Mutating a minibinder against a Sphingobacterium glyoxalase family protein

The target is a glyoxalase family protein from Sphingobacterium.

Target sequence: MAKVHHYLNFDGQAENAFNFYKSVFGGEFRSFMRYQDMPSPEKIPDEIGNRILHVVLPISKHFVLMGADVHDDYGSAINRGNNSFILLAADSSEEALRLYKGLSEGGEVEMPMEETYWSQLYSSFKDKYGICWMINYDGSKLDRWGQ

Starting binder sequence: SLEKLKQAVRDWFLKQAEEAAEMAMEDPDFGDFDEDDKKRFVKKAMKIIDKLLAKVKDPKNAHANLVQARKKGLALMTLLLQSYIDGTFDDFPV

A model of the two together, with the target as the first chain:
């Protein structure tokens, strides 16, 4: 069975984006490398060398976010659409609210999370780096389906 | 020469693979990841980068192609490492 992870491309914002994600999800980077961290017989221009070659932030045991800044020869134009979302199935209402408040900071909220103590919380939004998220908590139904 | 550049990438990648395995040995999410697991992981990781490097044949574009080989290699190594947590390590294609 195939496994799913996310690879997020940026055009120079990967470091700032992943520091932001780390501040919300917590944890430590499993990998954080710049283009200049590679050995090279020729000097890499600083503007390329400072870009992120590879960054990995585990956000749960079985799920990592990977990212990079694109190399300028191909795919340098990043198109941040509105039709692809990362869904976070939160383990508690506290986690759902915390992730919503953190990730939506400075972004564009499509559906705000209602702050209730009922068993159903949902939100959808685009974060300030252009990544679209959905957050869902179903304390009464998700456990029955997940088993 | 192109072959010298490839060897430098390979040597660098070996260090990255060994460091990733050492981090896995200390990370509770990897459970009992031990020296035997490290050897197996590094062996598979080096097969990955060797296959990517074998595709770099044009000396004219070597720099750009070797950057891409390293980027793809690091991404595949991350997935290989994650496959140990997922219980699919032995079936990971290399």
């Amino acid at each position: 069975m195939a496994k799913v992870h996310h690879y997020l491309n940026f055009d120079g914002q990967a470091e700032n984006a992943f520091n932001f994600y780390k501040s919300v999800f917590g944890g430590e980077f499993r990998s954080f490398m710049r283009y200049q961290d590679m050995p090279s017989p020729e000097k890499i221009p600083d503007e390329i060398g400072n870009r992120i070659l590879h960054v990995v932030l585990p956000i749960s045991k079985h799920f990592v976010l990977m990212g990079a800044d694109v190399h300028d020869d191909y795919g340098s134009a990043i198109n941040r659409g509105n039709n692809s979302f990362i869904l976070l199935a939160a383990d508690s209402s506290e986690e759902a609210l915390r992730l919503y408040k953190g990730l939506s900071e400075g972004g564009e909220v499509e559906m705000p999370m209602e702050e209730t103590y009922w068993s159903q919380l949902y939100s959808s939004f685009k974060d300030k780096y252009g990544i679209c998220w959905m957050i869902n908590y179903d304390g009464s139904k998700l456990d029955r389906w997940g088993q | 020469s192109l072959e010298k550049l490839k060897q430098a990438v390979r040597d660098w990648f070996l260090k990255q693979a060994e460091e990733a395995a050492e981090m896995a040995m200390e990370d509770p999410d990897f459970g009992d990841f031990d020296e035997d697991d490290k050897k197996r992981f590094v062996k598979k990781a080096m097969k990955i980068i060797d296959k990517l490097l074998a595709k770099v044949k044009d000396p004219k574009n070597a720099h750009a192609n070797l950057v891409q080989a390293r980027k793809k290699g690091l991404a595949l190594m991350t997935l290989l490492l994650q496959s140990y947590i997922d219980g699919t390590f032995d079936d990971f294609p290399v």

All structures and effects on binding here are computed rather than measured, so any of them may be mistaken.

The first design makes two mutations in the binder, D29→S/Q82→L. D29 lies in a loop against the target's K61. Q82, on helix 3, rests on target H5 and hydrogen bonds to R30 and the backbone of K61. The design ranks worse than its parent, the starting sequence, and its placement on the target is too uncertain to read contacts from. Leucine cannot make the glutamine's hydrogen bonds, which is a plausible cause, but the serine may contribute too.

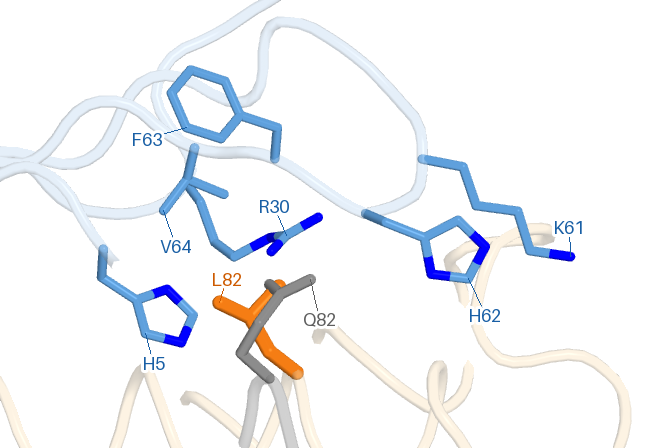
Q82→L, with the old side chain in gray, the new one in orange, and target residues including H5, R30 and K61 in blue. In every panel, a dashed line is a polar contact in that particular model; the text goes by what most predictions agree on, which may be fewer bonds.

L79→A trims a helix 3 leucine that touches the target's H5 and M66. Predicted binding is stronger, and this design becomes the parent. The alanine keeps only the H5 contact, but others appear along the binder: K71 hydrogen bonds to target Y35, A75 meets target Y7, and T88 takes over from D86 against target K3. The leucine was probably a little bulky here, and removing it may let the helix settle more snugly.

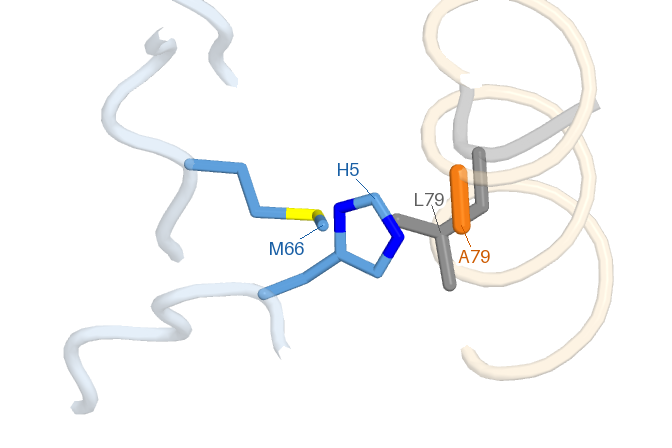
L79→A beside the target's H5 and M66.

L74→F puts an aromatic ring on helix 3, where the leucine nestles among the target's strand residues M33, L53 and H54. The result is inferior by the score. Phenylalanine touches the same residues, and binder W12 even gains a contact with target D37, so the contacts do not explain the drop. The ring may simply fit the space less well.

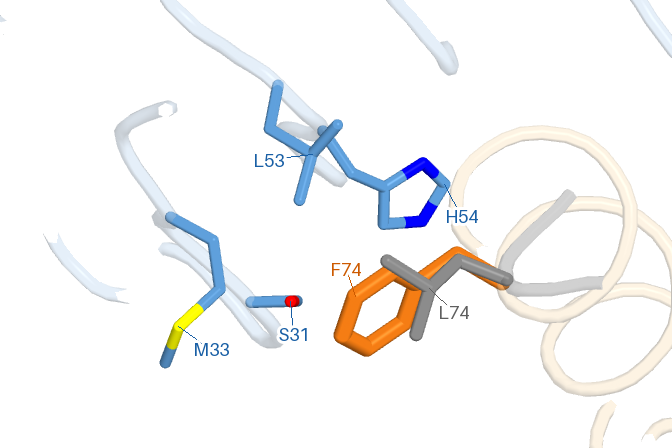
L74→F with target residues S31, M33, L53 and H54.

L74→I tries leucine's isomer against that same target patch of M33, L53 and H54. This design ranks far worse, and no reliable bound arrangement emerges. Since size and hydrophobicity hardly change, shape is the likely issue: isoleucine branches next to the backbone and is somewhat less comfortable in a helix. Together with the phenylalanine result, this suggests a site that is particular about leucine's geometry.

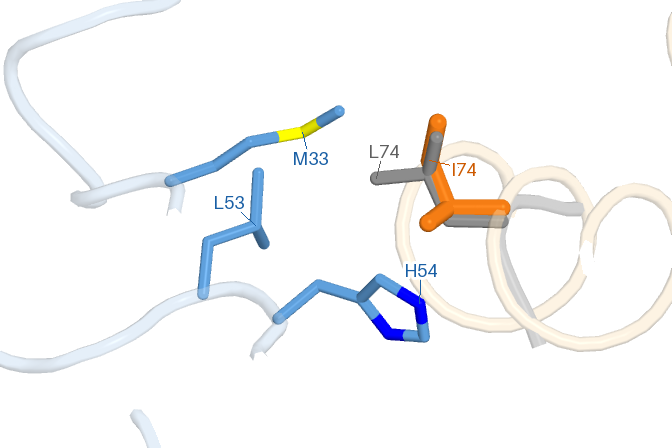
L74→I among the target's M33, L53 and H54.

D86→H replaces the aspartate at the end of helix 3, which hydrogen bonds to the target's H62. Predicted binding is much weaker, and the model cannot place the binder with any certainty. A small acidic group probably suits this spot, near target H62 and K3, better than a larger and mostly neutral ring does.

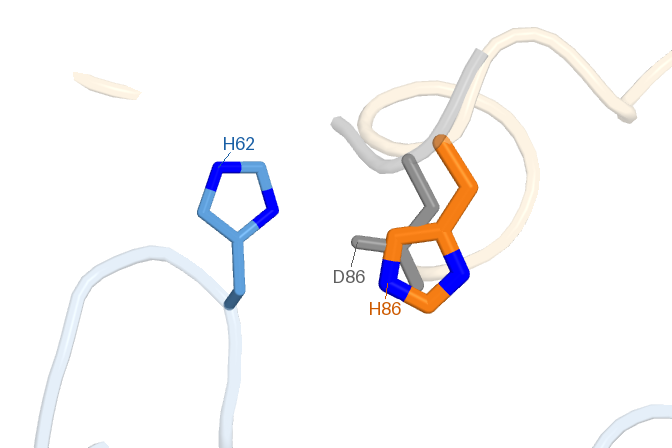
D86→H near target H62, with the variant laid onto the parent's pose.

H63→W/T78→Q changes two positions on helix 3. H63 has no consistent partner on the target, while T78 hydrogen bonds to target H54 and lies against V56 and M66. The pair ranks better, and both mutations join L79→A in the parent. The tryptophan reaches the target's S40, P41 and I44. The glutamine keeps the V56 and M66 contacts and now bonds to target R30 in place of H54, while binder Q82 gives up its own bond to R30 and binder I85 leaves target H62. Either the extra surface covered by the ring or the glutamine's longer reach could be responsible, and this design cannot separate them.

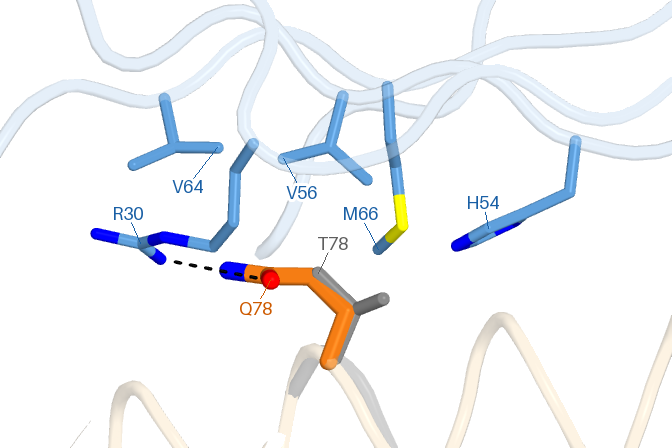
T78→Q with the target's R30, H54, V56, V64 and M66.

Q78→L swaps that glutamine, bonded to target R30 and lying over V56 and M66, for a purely hydrophobic side chain. The mutation is expected to reduce affinity sharply, and it leaves no trustworthy picture of the complex. Valine and methionine would seem good neighbors for a leucine, but both threonine and glutamine found a hydrogen bond here. The position appears to need a polar group as well as packing.

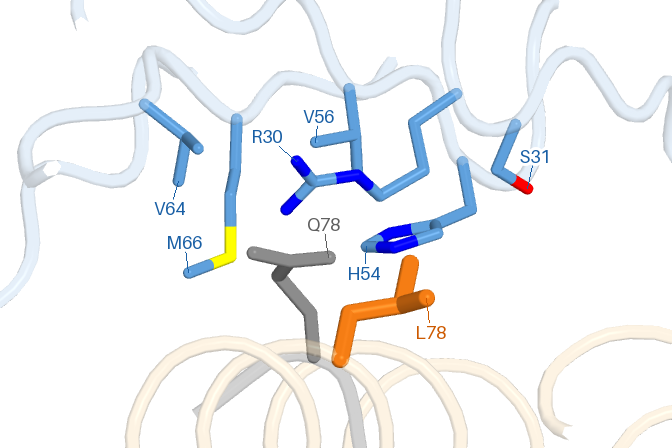
Q78→L surrounded by target residues including R30, H54, V56 and M66.

Q82→Y alters the helix 3 glutamine that, in the current parent, touches target H5 and bonds to the backbone of K61. By the score it is greatly inferior. The tyrosine abandons both partners, hydrogen bonding to target R30 and resting against R30 and V64, and binder D27 forms a salt bridge with the same arginine. Meanwhile, binder Q78 loses its bond to R30 and binder K71 its bond to target Y35. The ring seems to buy its new contacts at the expense of more valuable ones.

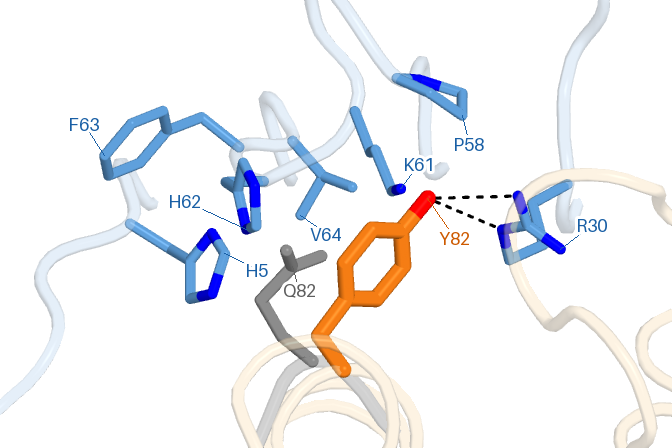
Q82→Y with nearby target residues, among them H5, R30, K61 and V64.

E35→D shortens an acidic side chain on helix 2 that makes no lasting contact with the target. Predicted binding is essentially unchanged, and the parent is kept. The aspartate finds no partner either, and the only difference is that binder V67 slips away from target H71. That fits a conservative change outside the interface.

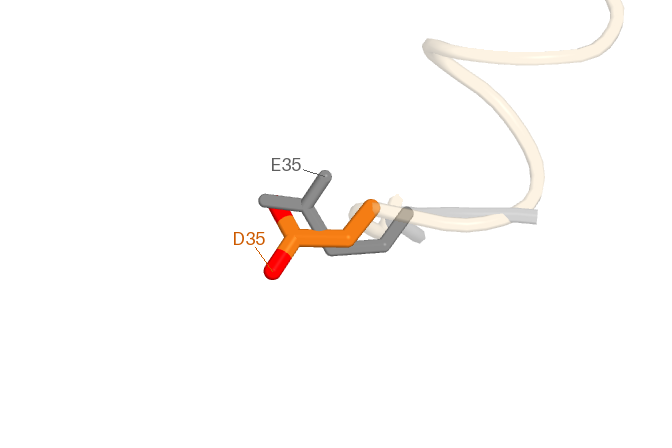
E35→D, with no target residue near enough to draw.

K71→L removes a helix 3 lysine that lies along the target's Y35 and L53 and hydrogen bonds to Y35 and the backbone of D69. The design ranks far worse than the parent. Leucine retains only the L53 contact. Binder V67 shifts from target Y35 and H71 to Y74, and the bond to target R30 passes from binder Q78 to Q82. The lysine probably does two jobs, packing with its carbon chain and anchoring with its amine, and leucine can do only part of the first.

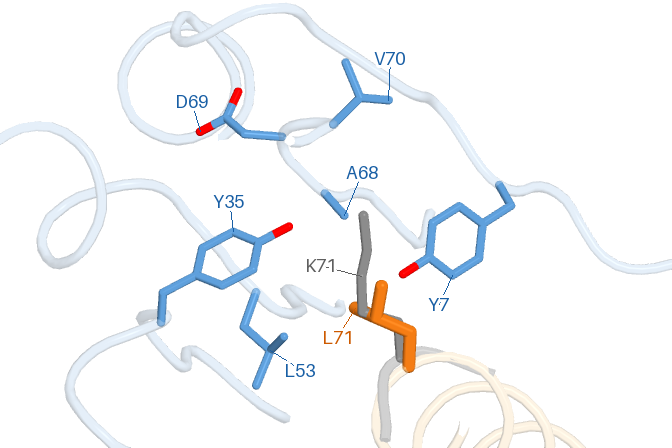
K71→L facing target residues including Y35, L53 and D69.

R70→M changes the neighboring arginine on helix 3, which leans on the target's M38 and hydrogen bonds to the backbone of P39. Predicted binding is much stronger, and the mutation is carried into the parent. Methionine gives up the hydrogen bond and sits against both M38 and P39, while binder Q82 regains its bond to target R30. These loop residues offer a nonpolar surface, so a flexible, uncharged side chain likely covers it without the cost of drawing a charge partly out of water.

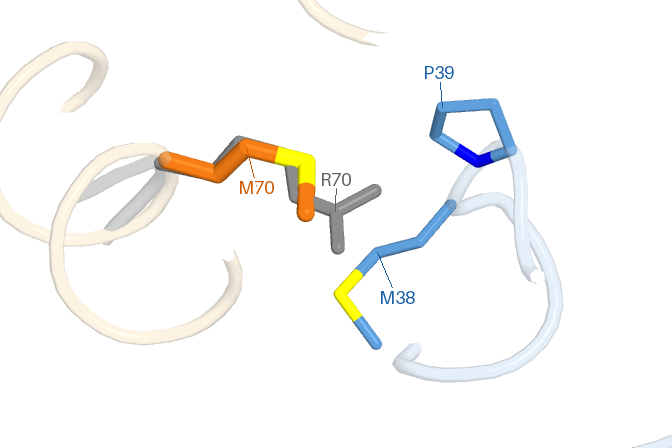
R70→M next to the target's M38 and P39.

Q82→E puts a charge on the glutamine that now contacts target H5 and bonds to both R30 and the K61 backbone. It is expected to reduce affinity. The glutamate touches target H5 and V64 and makes a salt bridge with R30, but the backbone bond is gone. An amide can donate a hydrogen bond, whereas a carboxylate cannot. Tyrosine also lost this bond and leucine cannot form it, so it may be the main reason glutamine is preferred.

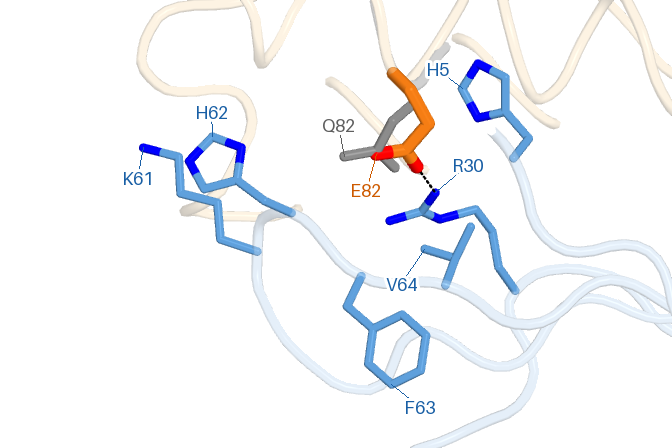
Q82→E with target residues including H5, R30, K61 and V64.

A79→K/I85→V lengthens one helix 3 side chain and shortens another. In the parent, A79 touches target H5 and I85 touches target K61. This combination ranks far worse. The lysine reaches H5 and M66, and the valine still meets K61, but binder A75 loses target Y7 and binder T88 loses target K3. Both of those contacts appeared when position 79 became alanine, which hints that bulk there again holds the helix off the surface. The valine's share is unknown.

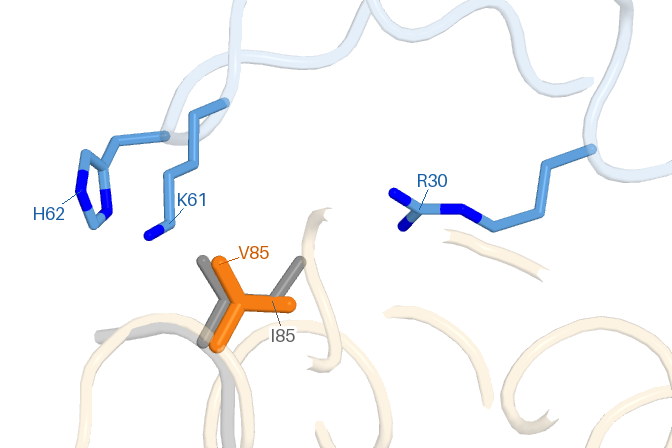
I85→V near the target's R30, K61 and H62.

T88→D places an acid in the loop after helix 3, where the threonine touches target K3. The design ranks level with the parent and is not carried forward. The aspartate adds a salt bridge to K3 and binder Q78 picks up target V64, while binder Q82 loses its bond to target R30. These changes may cancel, and a salt bridge at the rim of an interface often adds little because water competes for both charges.

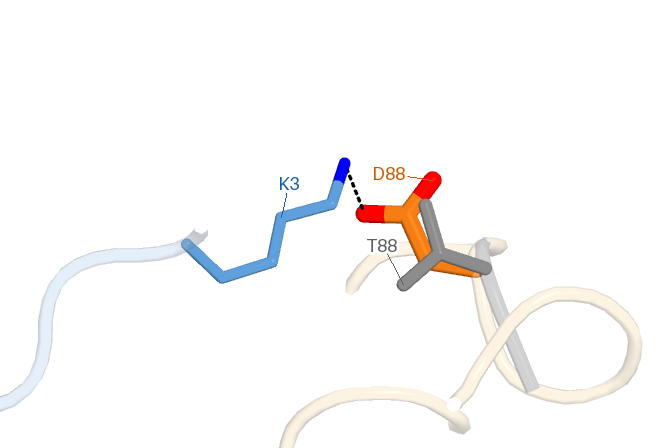
T88→D beside target K3.

Q68→E/Q78→W replaces two glutamines on helix 3. Q68 rests on the target's Y74, and Q78 bonds to target R30 while covering V56 and M66. Predicted binding is weaker. The glutamate only grazes Y74, and the tryptophan spreads over target R30, S31, H54 and V56 without the hydrogen bond or the M66 contact. This agrees with a need for a hydrogen bond from position 78, although either mutation could account for the loss.

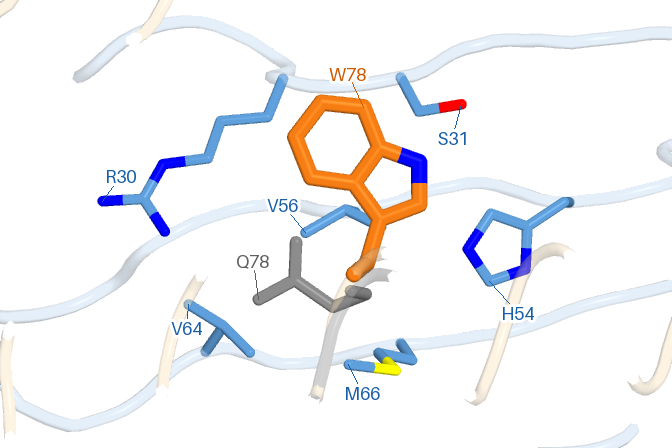
Q78→W against target residues including R30, S31, H54 and V56.

K71→M/Q82→E revisits the binder lysine that bonds to target Y35 and the D69 backbone, along with the glutamine that bonds to target R30 and the K61 backbone. The design is inferior to the parent by the score. Methionine, like leucine before it, keeps only target L53. The glutamate again pairs with R30, and binder N65 gains a hydrogen bond to target Y74. Because Q82→E ranks worse on its own, the methionine's effect is unclear, but it does not rescue the design.

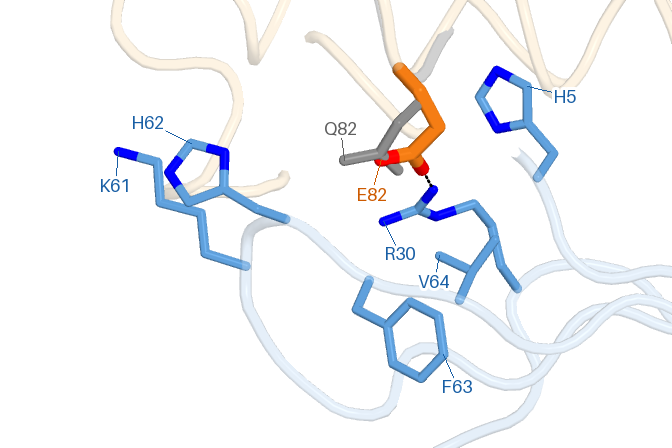
Q82→E from the double mutant, with target residues including H5, R30, K61 and V64.

W63→N puts a small polar residue in place of the helix 3 tryptophan, which in this parent lies across the target's loop from M38 to P41. Predicted binding stays about the same, so the parent stands. Asparagine touches only P41, binder M70 loses target P39, and binder Q82 loses its bond to target R30. In return, the binder's A8, W12 and A75 gain contacts with the target's P39, D37 and M66, respectively. The large ring seems dispensable in this background, which suggests, without proving, that T78→Q mattered more in the earlier pair.

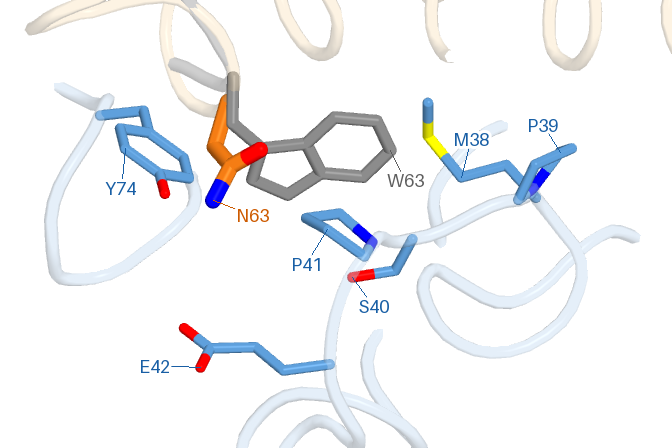
W63→N alongside the target's M38 to E42 stretch and Y74.

The best design overall carries H63→W/R70→M/T78→Q/L79→A. It ranks far better than the starting binder, and its interface is predicted with confidence.

Final binder sequence: SLEKLKQAVRDWFLKQAEEAAEMAMEDPDFGDFDEDDKKRFVKKAMKIIDKLLAKVKDPKNAWANLVQAMKKGLALMQALLQSYIDGTFDDFPV

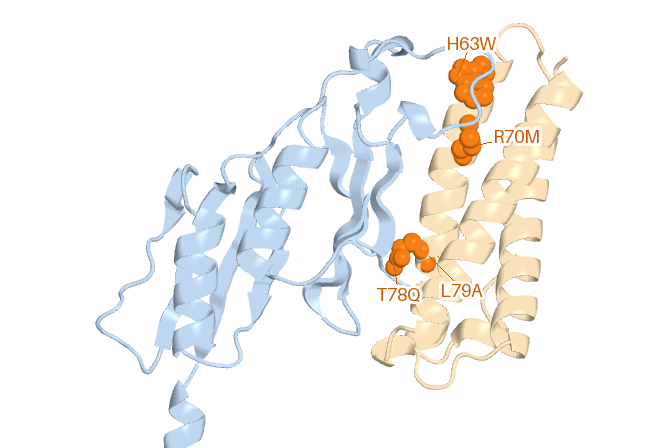
The whole final complex, with the target in pale blue, the binder in pale orange, and side chains that differ from the start as orange spheres.

The predictions favor a binder that lays helix 3 along the target's strands, supported on helix 1 by L5, W12, Q16 and M23, none of which was varied. Toward the target's M33, M38, P39 and L53, they favor nonpolar side chains of suitable shape: methionine over arginine at binder position 70, and leucine over phenylalanine or isoleucine at 74. Position 79, facing target H5, does best with a small residue, alanine.

Elsewhere on helix 3, the predictions favor specific hydrogen bonds. These come from lysine at 71 to target Y35 and the D69 backbone, glutamine at 78 to target R30, glutamine at 82 to the target's K61 backbone, and aspartate at 86 to target H62. Binder positions 35, 63 and 88 tolerate the alternatives tried. The changes to avoid, as modelled, are trading those hydrogen-bonding side chains for hydrophobic or aromatic ones, giving up the backbone bond at 82 for a salt bridge, and probably restoring bulk at 79.